The target was coiled-coil domain containing 88C, a protein also known as Daple, taken from Deuterostomia; the sequence may be only one domain of it.

Target sequence: MDVTVSELMELFLQSPLVTWGSVKTFGSFGSSNQDNLSLYMDLVDGILLNQIMLQIDPRPTNQRINRHVNNDVNLRIQNLTILLRSIKTYYQEVLQQLIVMNLPNVLMIGKDPLSGKSMEEMKKALLLLLGCAVQCERKEEFIERIKQLDIETQAGIVAHIQEVEILRCCQ

The starting design was a minibinder of 63 residues, built mainly from two helices.

Starting binder sequence: QRRRILKALNEAERRLFEEFEKRFAEFKKKAGKKLSPKEQKEFEELFEAFQNFLDRYWERLIA

Backbone model:
Amino acid sequence: MDVTVSELMELFLQSPLVTWGSVKTFGSFGSSNQDNLSLYMDLVDGILLNQIMLQIDPRPTNQRINRHVNNDVNLRIQNLTILLRSIKTYYQEVLQQLIVMNLPNVLMIGKDPLSGKSMEEMKKALLLLLGCAVQCERKEEFIERIKQLDIETQAGIVAHIQEVEILRCCQ
Amino acid sequence: QRRRILKALNEAERRLFEEFEKRFAEFKKKAGKKLSPKEQKEFEELFEAFQNFLDRYWERLIA
């Protein structure tokens, strides 16, 4: 079956991982009027995911994200690199766990965000972020929001939590 | 020892979740067919059991 980029993007945005990620971001005061492309670009630009990671790990850093990427490849890559560093640091320093999966290819996402391969790389980032969220100090808040989602979405998130448990190991 | 016990409990939980997925998949195969009253009751009982599993799963993660 041939599938267009628009159809792939719609399926990606409806997936359990992205539903979890966008609900947590929009749980704070924000616009719910975004169309699918705008929401997707906020994900691949690293704006939404860095906001979630700051809720998970609020420790001060000197790194600042670029809030207005405007389809600039270098700014997108910078945001995603900050996100990946934050995730790796949290697993290493707070969770004391090794990441044994391949890390997201931030160069691919930055250069070609509207591709199925970049969507798959974004799923890796979301998976790692979910692993942090369910183990952090504020995990109860994140889990209570998951419990408000429909049962099919909750089942998908459980499957992903179990997936990320396999893709990491404790020290 | 404590770590080995927690690993075994997590594995049992994962297998139970996989069993629920298998049973739901069996009902999906019947989606184009009319379910008997017995099959409808079985689905409703499966769905309720799965909701109870999810409640316990989330409680464990929060604890």

Everything below, structures and outcomes alike, was computed rather than measured, so experiments might show different binding.

The modelled binder lay against helices of the target. The centre of the site was nonpolar: I143, I146, I151, A155, V158, A159 and I161. Charged residues bordered it, among them K139, E140, K147, E152 and E165.

Most of the contact came from the binder's second helix. W58 was the largest contributor, lying against I143, I146, K147, V158 and I161 and hydrogen bonding to Q154. Around it, F47, F50 and L54 met I151, with F50 also reaching A155. Y57 touched V158 and I161, and I62 covered E140 and I143. L61 touched I143, and the backbones of L61 and A63 hydrogen bonded to K139.

The first helix added F17, set against A155, V158, A159 and Q162, with R14 on Q162 and R3 on C170. Each candidate below was compared with the template, meaning the best design so far.

### Candidate 1: F50Y, W58E, I62M, A63V

With F50Y, W58E, I62M and A63V in place, the binder was predicted to underperform the template by a wide margin, so the template stayed as it was. In the template, F50 met I151 and A155, W58 filled the isoleucine-rich centre, I62 covered E140 and I143, and A63 held K139 through its backbone. The model could not place the changed binder with confidence, so there were no new contacts to compare. A likely contributor was W58E, which put a negative charge where a large aromatic ring had met nonpolar residues, but the four substitutions were not separated.

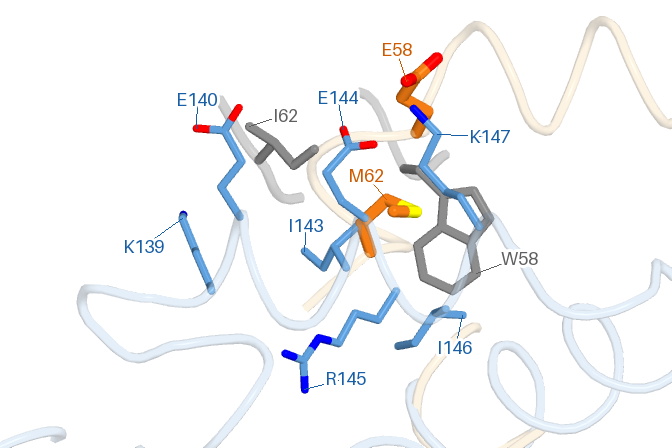
W58E and I62M laid onto the earlier design's pose, with the old side chains in gray, the new ones in orange and target residues including K139, E140, I143, I146 and K147 in blue. The close-ups each come from a single predicted structure, whose polar contacts are dashed; the text follows the consensus of the predictions, so the two can differ.

### Candidate 2: F50Y, Y57W, L61I, I62S

The predicted consequence of F50Y, Y57W, L61I and I62S for complex formation was a large loss, and none was carried forward. F50 had rested on I151 and A155, Y57 on V158 and I161, L61 on I143 and I62 on E140 and I143. Again no reliable placement emerged, so the fate of those contacts is unknown. I62S may have hurt by putting a small polar side chain beside I143, though the blame cannot be divided among the four.

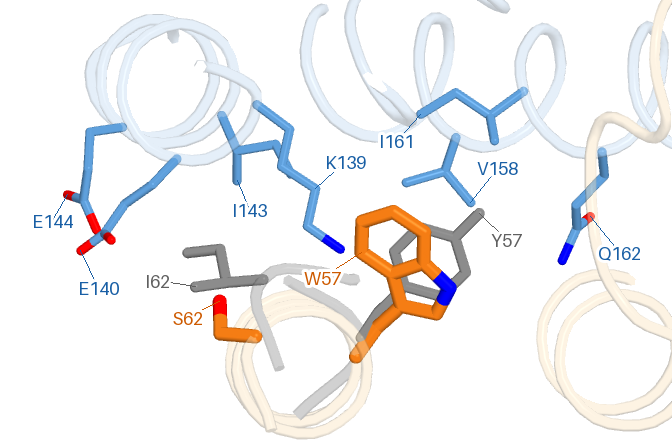
Y57W and I62S laid onto the earlier design's pose, near target residues E140, I143, V158, I161 and Q162.

### Candidate 3: Q1S, F17T, L35F, W58F

The binder bearing Q1S, F17T, L35F and W58F was predicted to underperform the template, and the template was kept. T17 held only A159 of F17's nonpolar partners, but hydrogen bonded to Q162. F58 still covered I143, I146, K147 and V158, while the contact with I161 and the hydrogen bond to Q154 disappeared. Positions 1 and 35 had no steady target contact before or after. There were gains too: E13's backbone hydrogen bonded to Q162, and F20 reached I151 and A155. One plausible reason for the loss is the smaller nonpolar surface at positions 17 and 58, but this combination does not prove it.

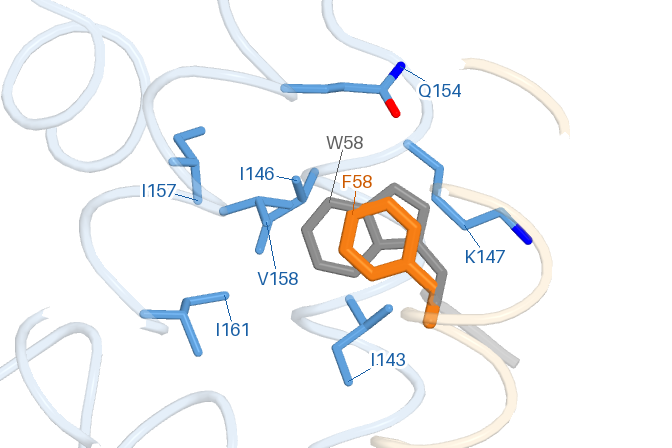
W58F beside target residues I143, I146, K147, Q154, V158 and I161.

### Candidate 4: N10K, K34G

Relative to the template, N10K and K34G made the binder a better predicted binder of the target, and both substitutions were carried forward. Residue 10, on the first helix, had made no steady contact; as lysine it came only marginally within reach of E165. Residue 34, in the loop, touched nothing before or after. The clearer changes were at unedited residues: F24 and K28 now lay against E152, K28 also formed a salt bridge with it, and A63 lost its backbone hydrogen bond to K139. A positive charge near E165 is favorable in principle, but so faint a contact does not explain the gain by itself.

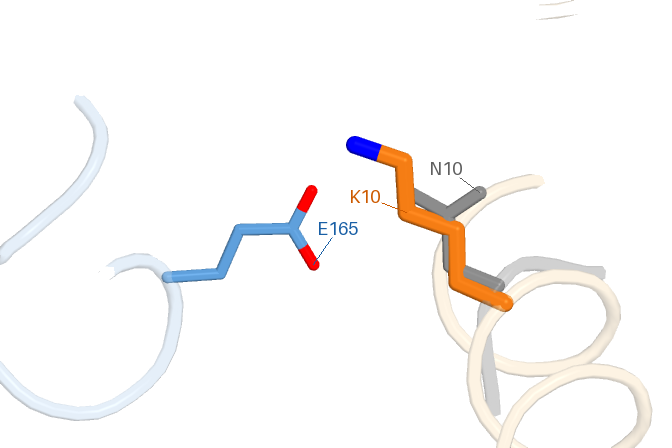
N10K near target residue E165.

### Candidate 5: F17T, E21L, F47L, W58F

F17T, E21L, F47L and W58F, added to the template that already held N10K and K34G, were expected to raise affinity for the target. All four joined the template. T17 kept A159 and gained a hydrogen bond to Q162, while L21 settled on A155, which E21 had only grazed. L47 stayed on I151, as F47 had. F58 kept I143, I146, K147 and V158 but gave up I161 and the hydrogen bond to Q154.

F17T and W58F had also been in candidate 3, with much the same contacts, so their effect seems to depend on the substitutions around them. Here E21L probably helped by replacing a charge with a nonpolar side chain beside A155, although no variant tested it alone.

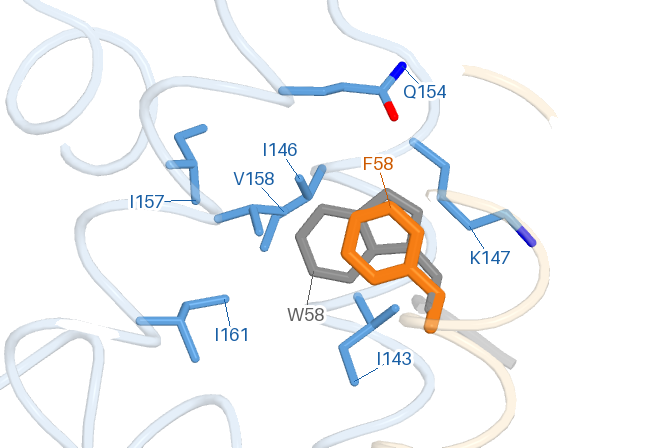
W58F beside target residues I143, I146, K147, Q154, V158 and I161.

### Candidate 6: Y57F, I62L

The predicted outcome of Y57F and I62L for engagement of the target was essentially no change, and the template stayed as it was. Y57 had touched V158; F57 also reached I161 and Q162. L62 kept E140 and I143 and added K139. R60 formed a salt bridge with E165, but E13 came close to the same residue, and those two negative charges should repel. These mixed changes may have offset one another.

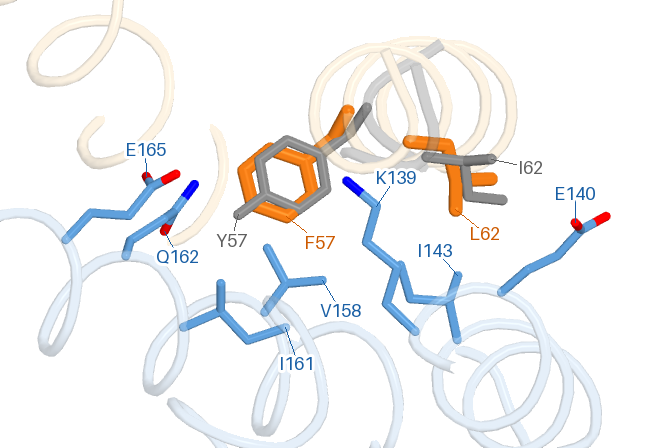
Y57F and I62L near target residues K139, E140, I143, V158, I161, Q162 and E165.

### Candidate 7: Q1S, E11A, F50L, Y57F

With Q1S, E11A, F50L and Y57F in place, the binder was predicted to roughly match the template, which was retained. L50 kept both of F50's partners, I151 and A155, and F57 again added I161 and Q162 to V158. Positions 1 and 11 made no steady contact in either design. Elsewhere, Q51 reached I151 and L54 reached V158, while F20 and L47 lost their contacts with I151, and F20 also left A155. Leucine probably served at position 50 because it is still a sizeable nonpolar side chain.

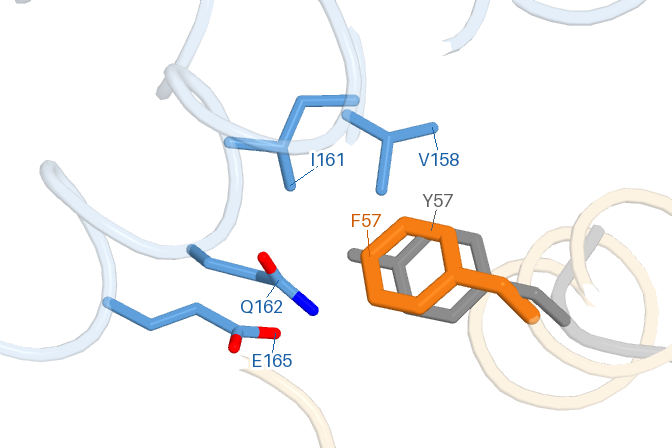
Y57F near target residues V158, I161, Q162 and E165.

### Candidate 8: Y57F, L61V

The predicted consequence of Y57F and L61V for complex formation was little or no difference, so neither was adopted. F57 once more spread from V158 to I161 and Q162. V61 kept I143 but lost I161 and the backbone hydrogen bond to K139. R60 paired with E165, while K10 came near R168 and E13 near E165, both pairs of like charge. Valine is smaller than leucine but still nonpolar, which may be why the exchange was tolerated.

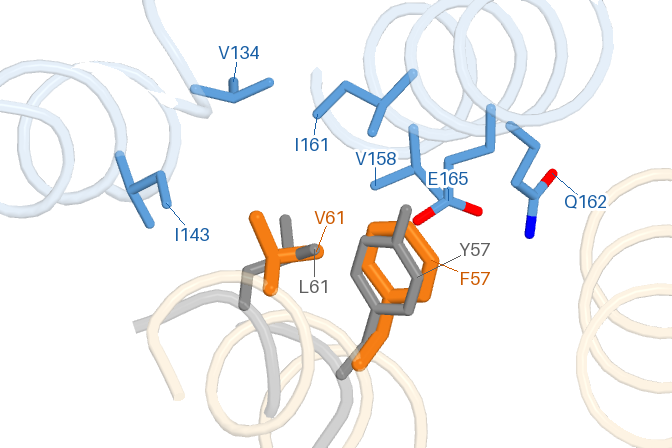
L61V and Y57F near target residues I143, V158, I161, Q162 and E165.

### Candidate 9: F58S, L61M

The binder bearing F58S and L61M was predicted to fall far short of the template, which remained in place. F58 had covered I143, I146, K147 and V158; L61 had met I143 and I161 while its backbone held K139. The model found no dependable placement for the new binder. The likelier culprit was F58S, since serine is small and polar and could not replace an aromatic ring against the isoleucines. L61M was never tested apart from it.

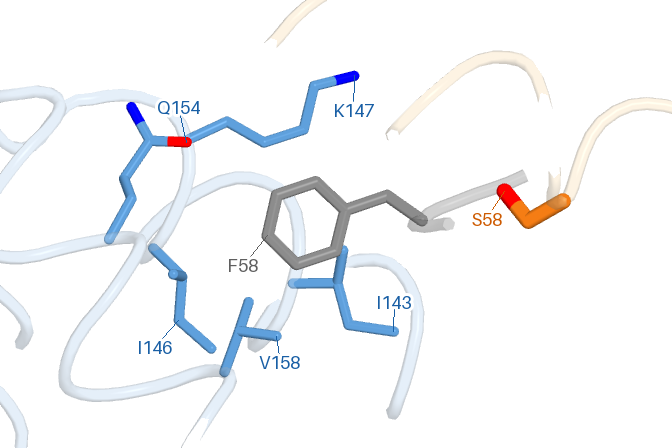
F58S laid onto the earlier design's pose, near target residues I143, I146, K147, Q154 and V158.

### Candidate 10: A12E, Y57F

Relative to the template, A12E and Y57F made the binder a roughly equivalent one by prediction, and the template did not change. Residue 12, on the first helix, made no steady target contact as alanine or as glutamate. F57 showed its usual pattern, adding I161 and Q162 to V158. R60 again bridged to E165, with E13 uncomfortably near the same glutamate. The unchanged result suggests that the extra contacts of F57 were worth little overall.

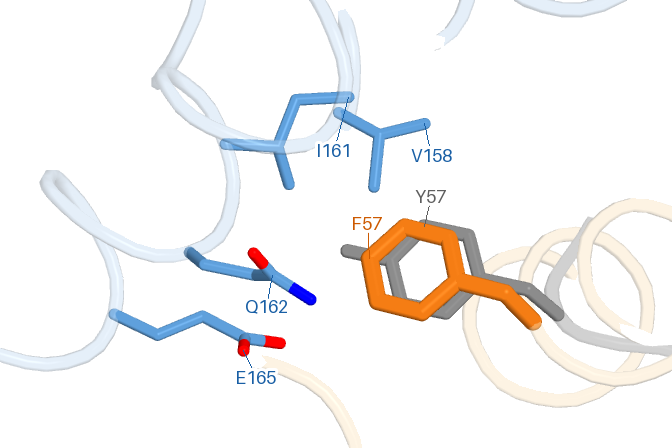
Y57F near target residues V158, I161, Q162 and E165.

### Candidate 11: L47F, I62L

L47F and I62L were expected to lower affinity for the target, and the template was kept. L47F restored the phenylalanine of the starting design, and F47 rested on I151 just as L47 had. L62 held E140 and I143 and added K139, while Q51 gained I151. No contact was lost, so the contacts do not explain the poorer result. I62L had left the prediction about level in candidate 6, which points toward L47F without proving it.

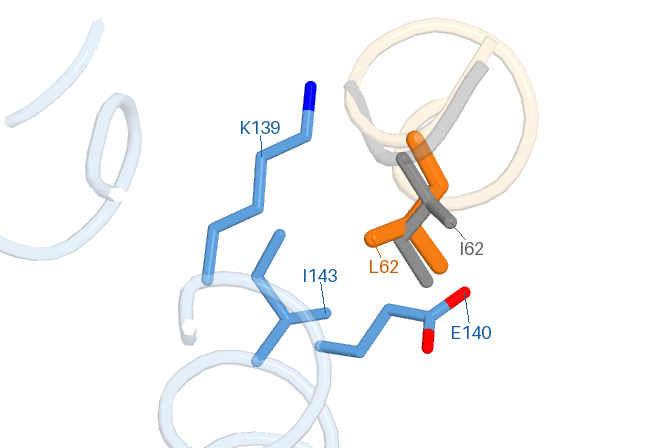
I62L near target residues K139, E140 and I143.

### Candidate 12: T17Y, F20T, F50W, I62Y

The predicted outcome of T17Y, F20T, F50W and I62Y for engagement of the target was a severe loss, and all four were dropped. T17 had touched A159 and hydrogen bonded to Q162, F20 and F50 had both met I151 and A155, and I62 had covered E140 and I143. No trustworthy placement was found afterward. F20T may have contributed by removing a large nonpolar side chain from I151 and A155, but four simultaneous substitutions leave the cause open.

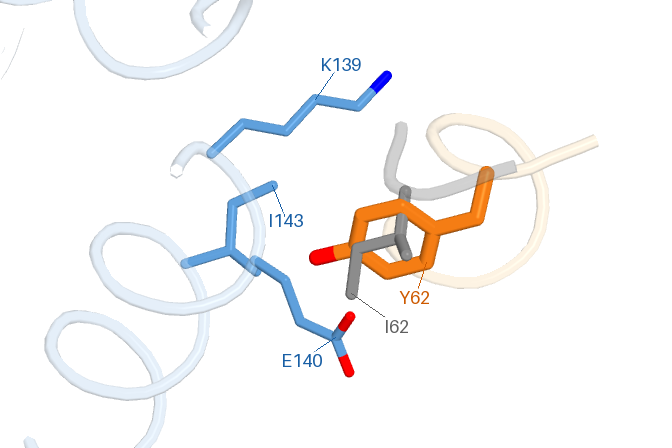
I62Y laid onto the earlier design's pose, near target residues K139, E140 and I143.

### Candidate 13: P37G, I62L

With P37G and I62L in place, the binder was predicted to perform about level with the template, which was left unchanged. P37, near the start of the second helix, had no steady target contact, and neither did G37. L62 kept E140 and I143 and picked up K139. Isoleucine and leucine are similar in size and both nonpolar, which probably accounts for the small effect at position 62.

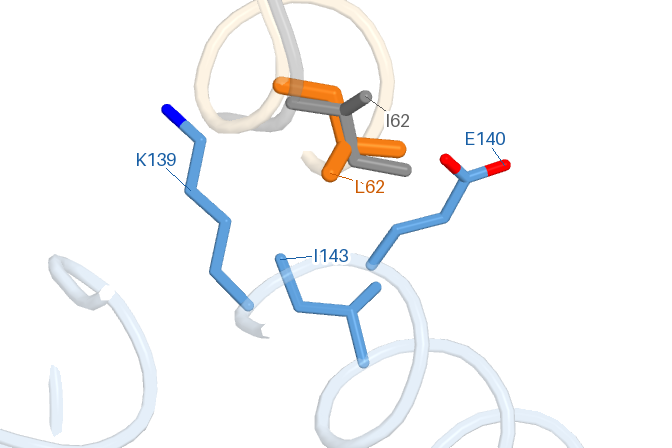
I62L near target residues K139, E140 and I143.

### Candidate 14: F24H, K28R

The predicted consequence of F24H and K28R for complex formation was close to none, and neither was carried forward. H24 lay against E152 as F24 had. R28 kept the salt bridge to E152 and added packing against it. Arginine preserves lysine's positive charge, so the pairing with a negative residue plausibly survived for that reason.

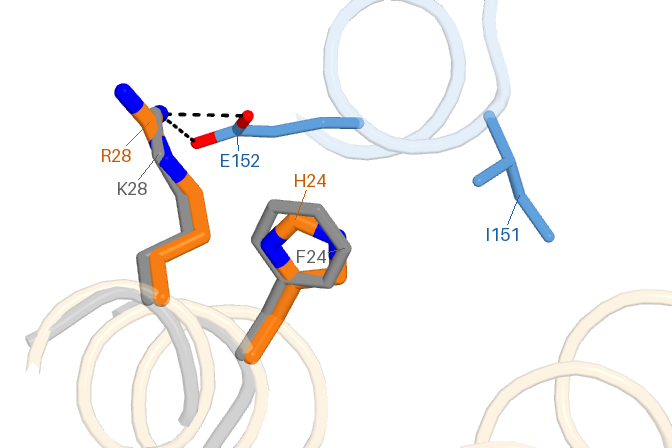
F24H and K28R near target residues I151 and E152.

### Candidate 15: I62L, A63Q

The binder bearing I62L and A63Q was predicted to perform much like the template, which stood. L62 again covered K139, E140 and I143. At the chain's end, A63 had only brushed K139, and Q63 did no more. With so little contact at position 63, a larger polar side chain there probably had little to gain or lose.

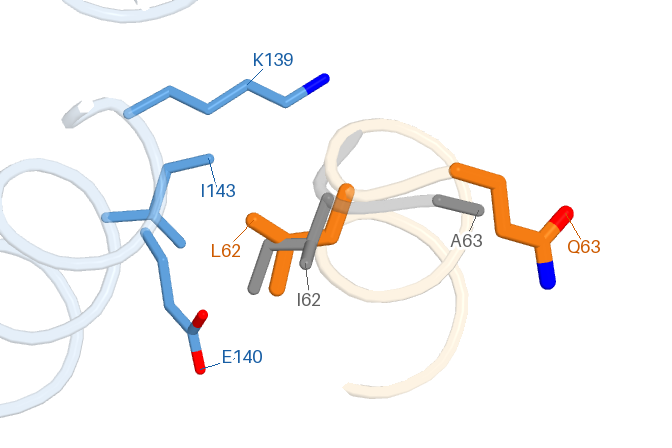
I62L and A63Q near target residues K139, E140 and I143.

### Candidate 16: R14A, F24Y

Relative to the template, R14A and F24Y made the binder an approximately equivalent one by prediction, so both were set aside. R14 had rested on Q162 and I166; the shorter A14 kept only Q162. Y24 stayed on E152. Meanwhile K7, one turn or so of helix away from the usual contacts, came against I166, C169 and C170, which may have made up for what R14 lost.

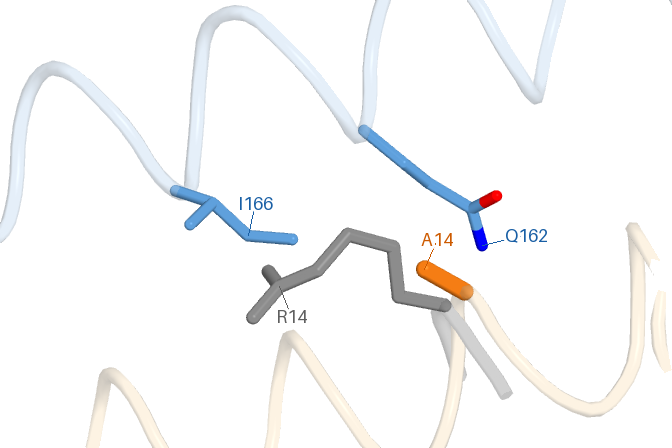
R14A near target residues Q162 and I166.

### Candidate 17: F24A, K28R

F24A and K28R were expected to leave affinity for the target about the same, and the template again stood. Even A24 touched E152, and R28 both packed against that residue and kept the salt bridge. F20 gained E152 and Q51 gained I151, while L47 lost I151. The retained charge pairing at position 28 may have helped the binder tolerate the smaller side chain at position 24.

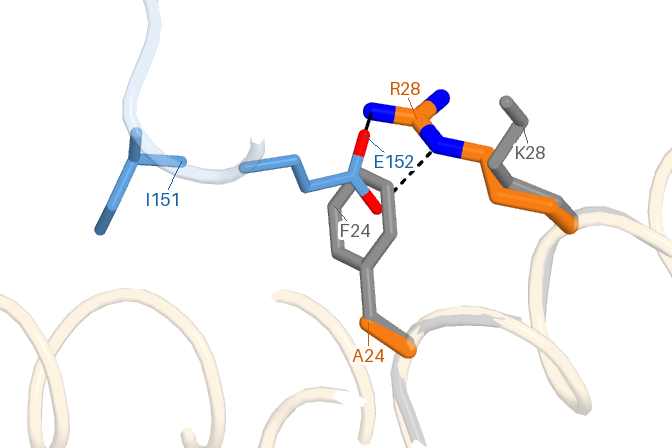
F24A and K28R near target residues I151 and E152.

### The final design

The best design overall was the template set by candidate 5. It carried N10K, F17T, E21L, K34G, F47L and W58F, and was predicted to bind better than the starting design.

Final binder sequence: QRRRILKALKEAERRLTEEFLKRFAEFKKKAGKGLSPKEQKEFEELLEAFQNFLDRYFERLIA

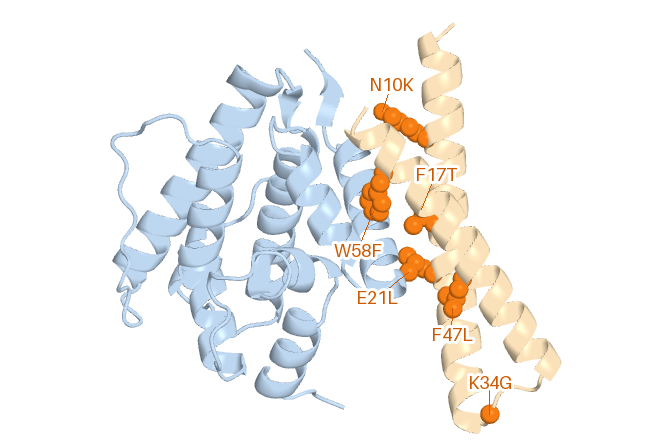
The whole final complex, with the target in pale blue, the binder in pale orange and the side chains that differ from the start as orange spheres.

### What this target wants from a binder

The predictions favor a nonpolar second helix against the target's isoleucines. Position 58 is central: an aromatic residue suits I143, I146 and V158, with phenylalanine present in the best design, whereas both candidates with glutamate or serine there failed badly. Position 50 wants a nonpolar side chain on I151 and A155. Phenylalanine and leucine both served, while tyrosine and tryptophan appeared only in failed combinations.

At position 62, isoleucine and leucine look interchangeable; methionine, serine and tyrosine are doubtful, though never tested alone. Position 61 tolerated valine in place of leucine. At position 57, phenylalanine matched tyrosine in every pairing, while tryptophan appeared only in a failure. Leucine is the safer choice at position 47.

On the first helix, leucine at 21 beside A155 and threonine at 17 near A159 and Q162 belong to the best combination, though threonine also appeared in a weaker one. F20 is best kept nonpolar, with the caution that its only replacement came among four substitutions. A positive charge at 28 suits E152, whether from lysine or arginine, and position 24 is permissive.

Above all, the predictions advise against placing charged or small polar side chains in the nonpolar centre, and against changing several central contacts at once.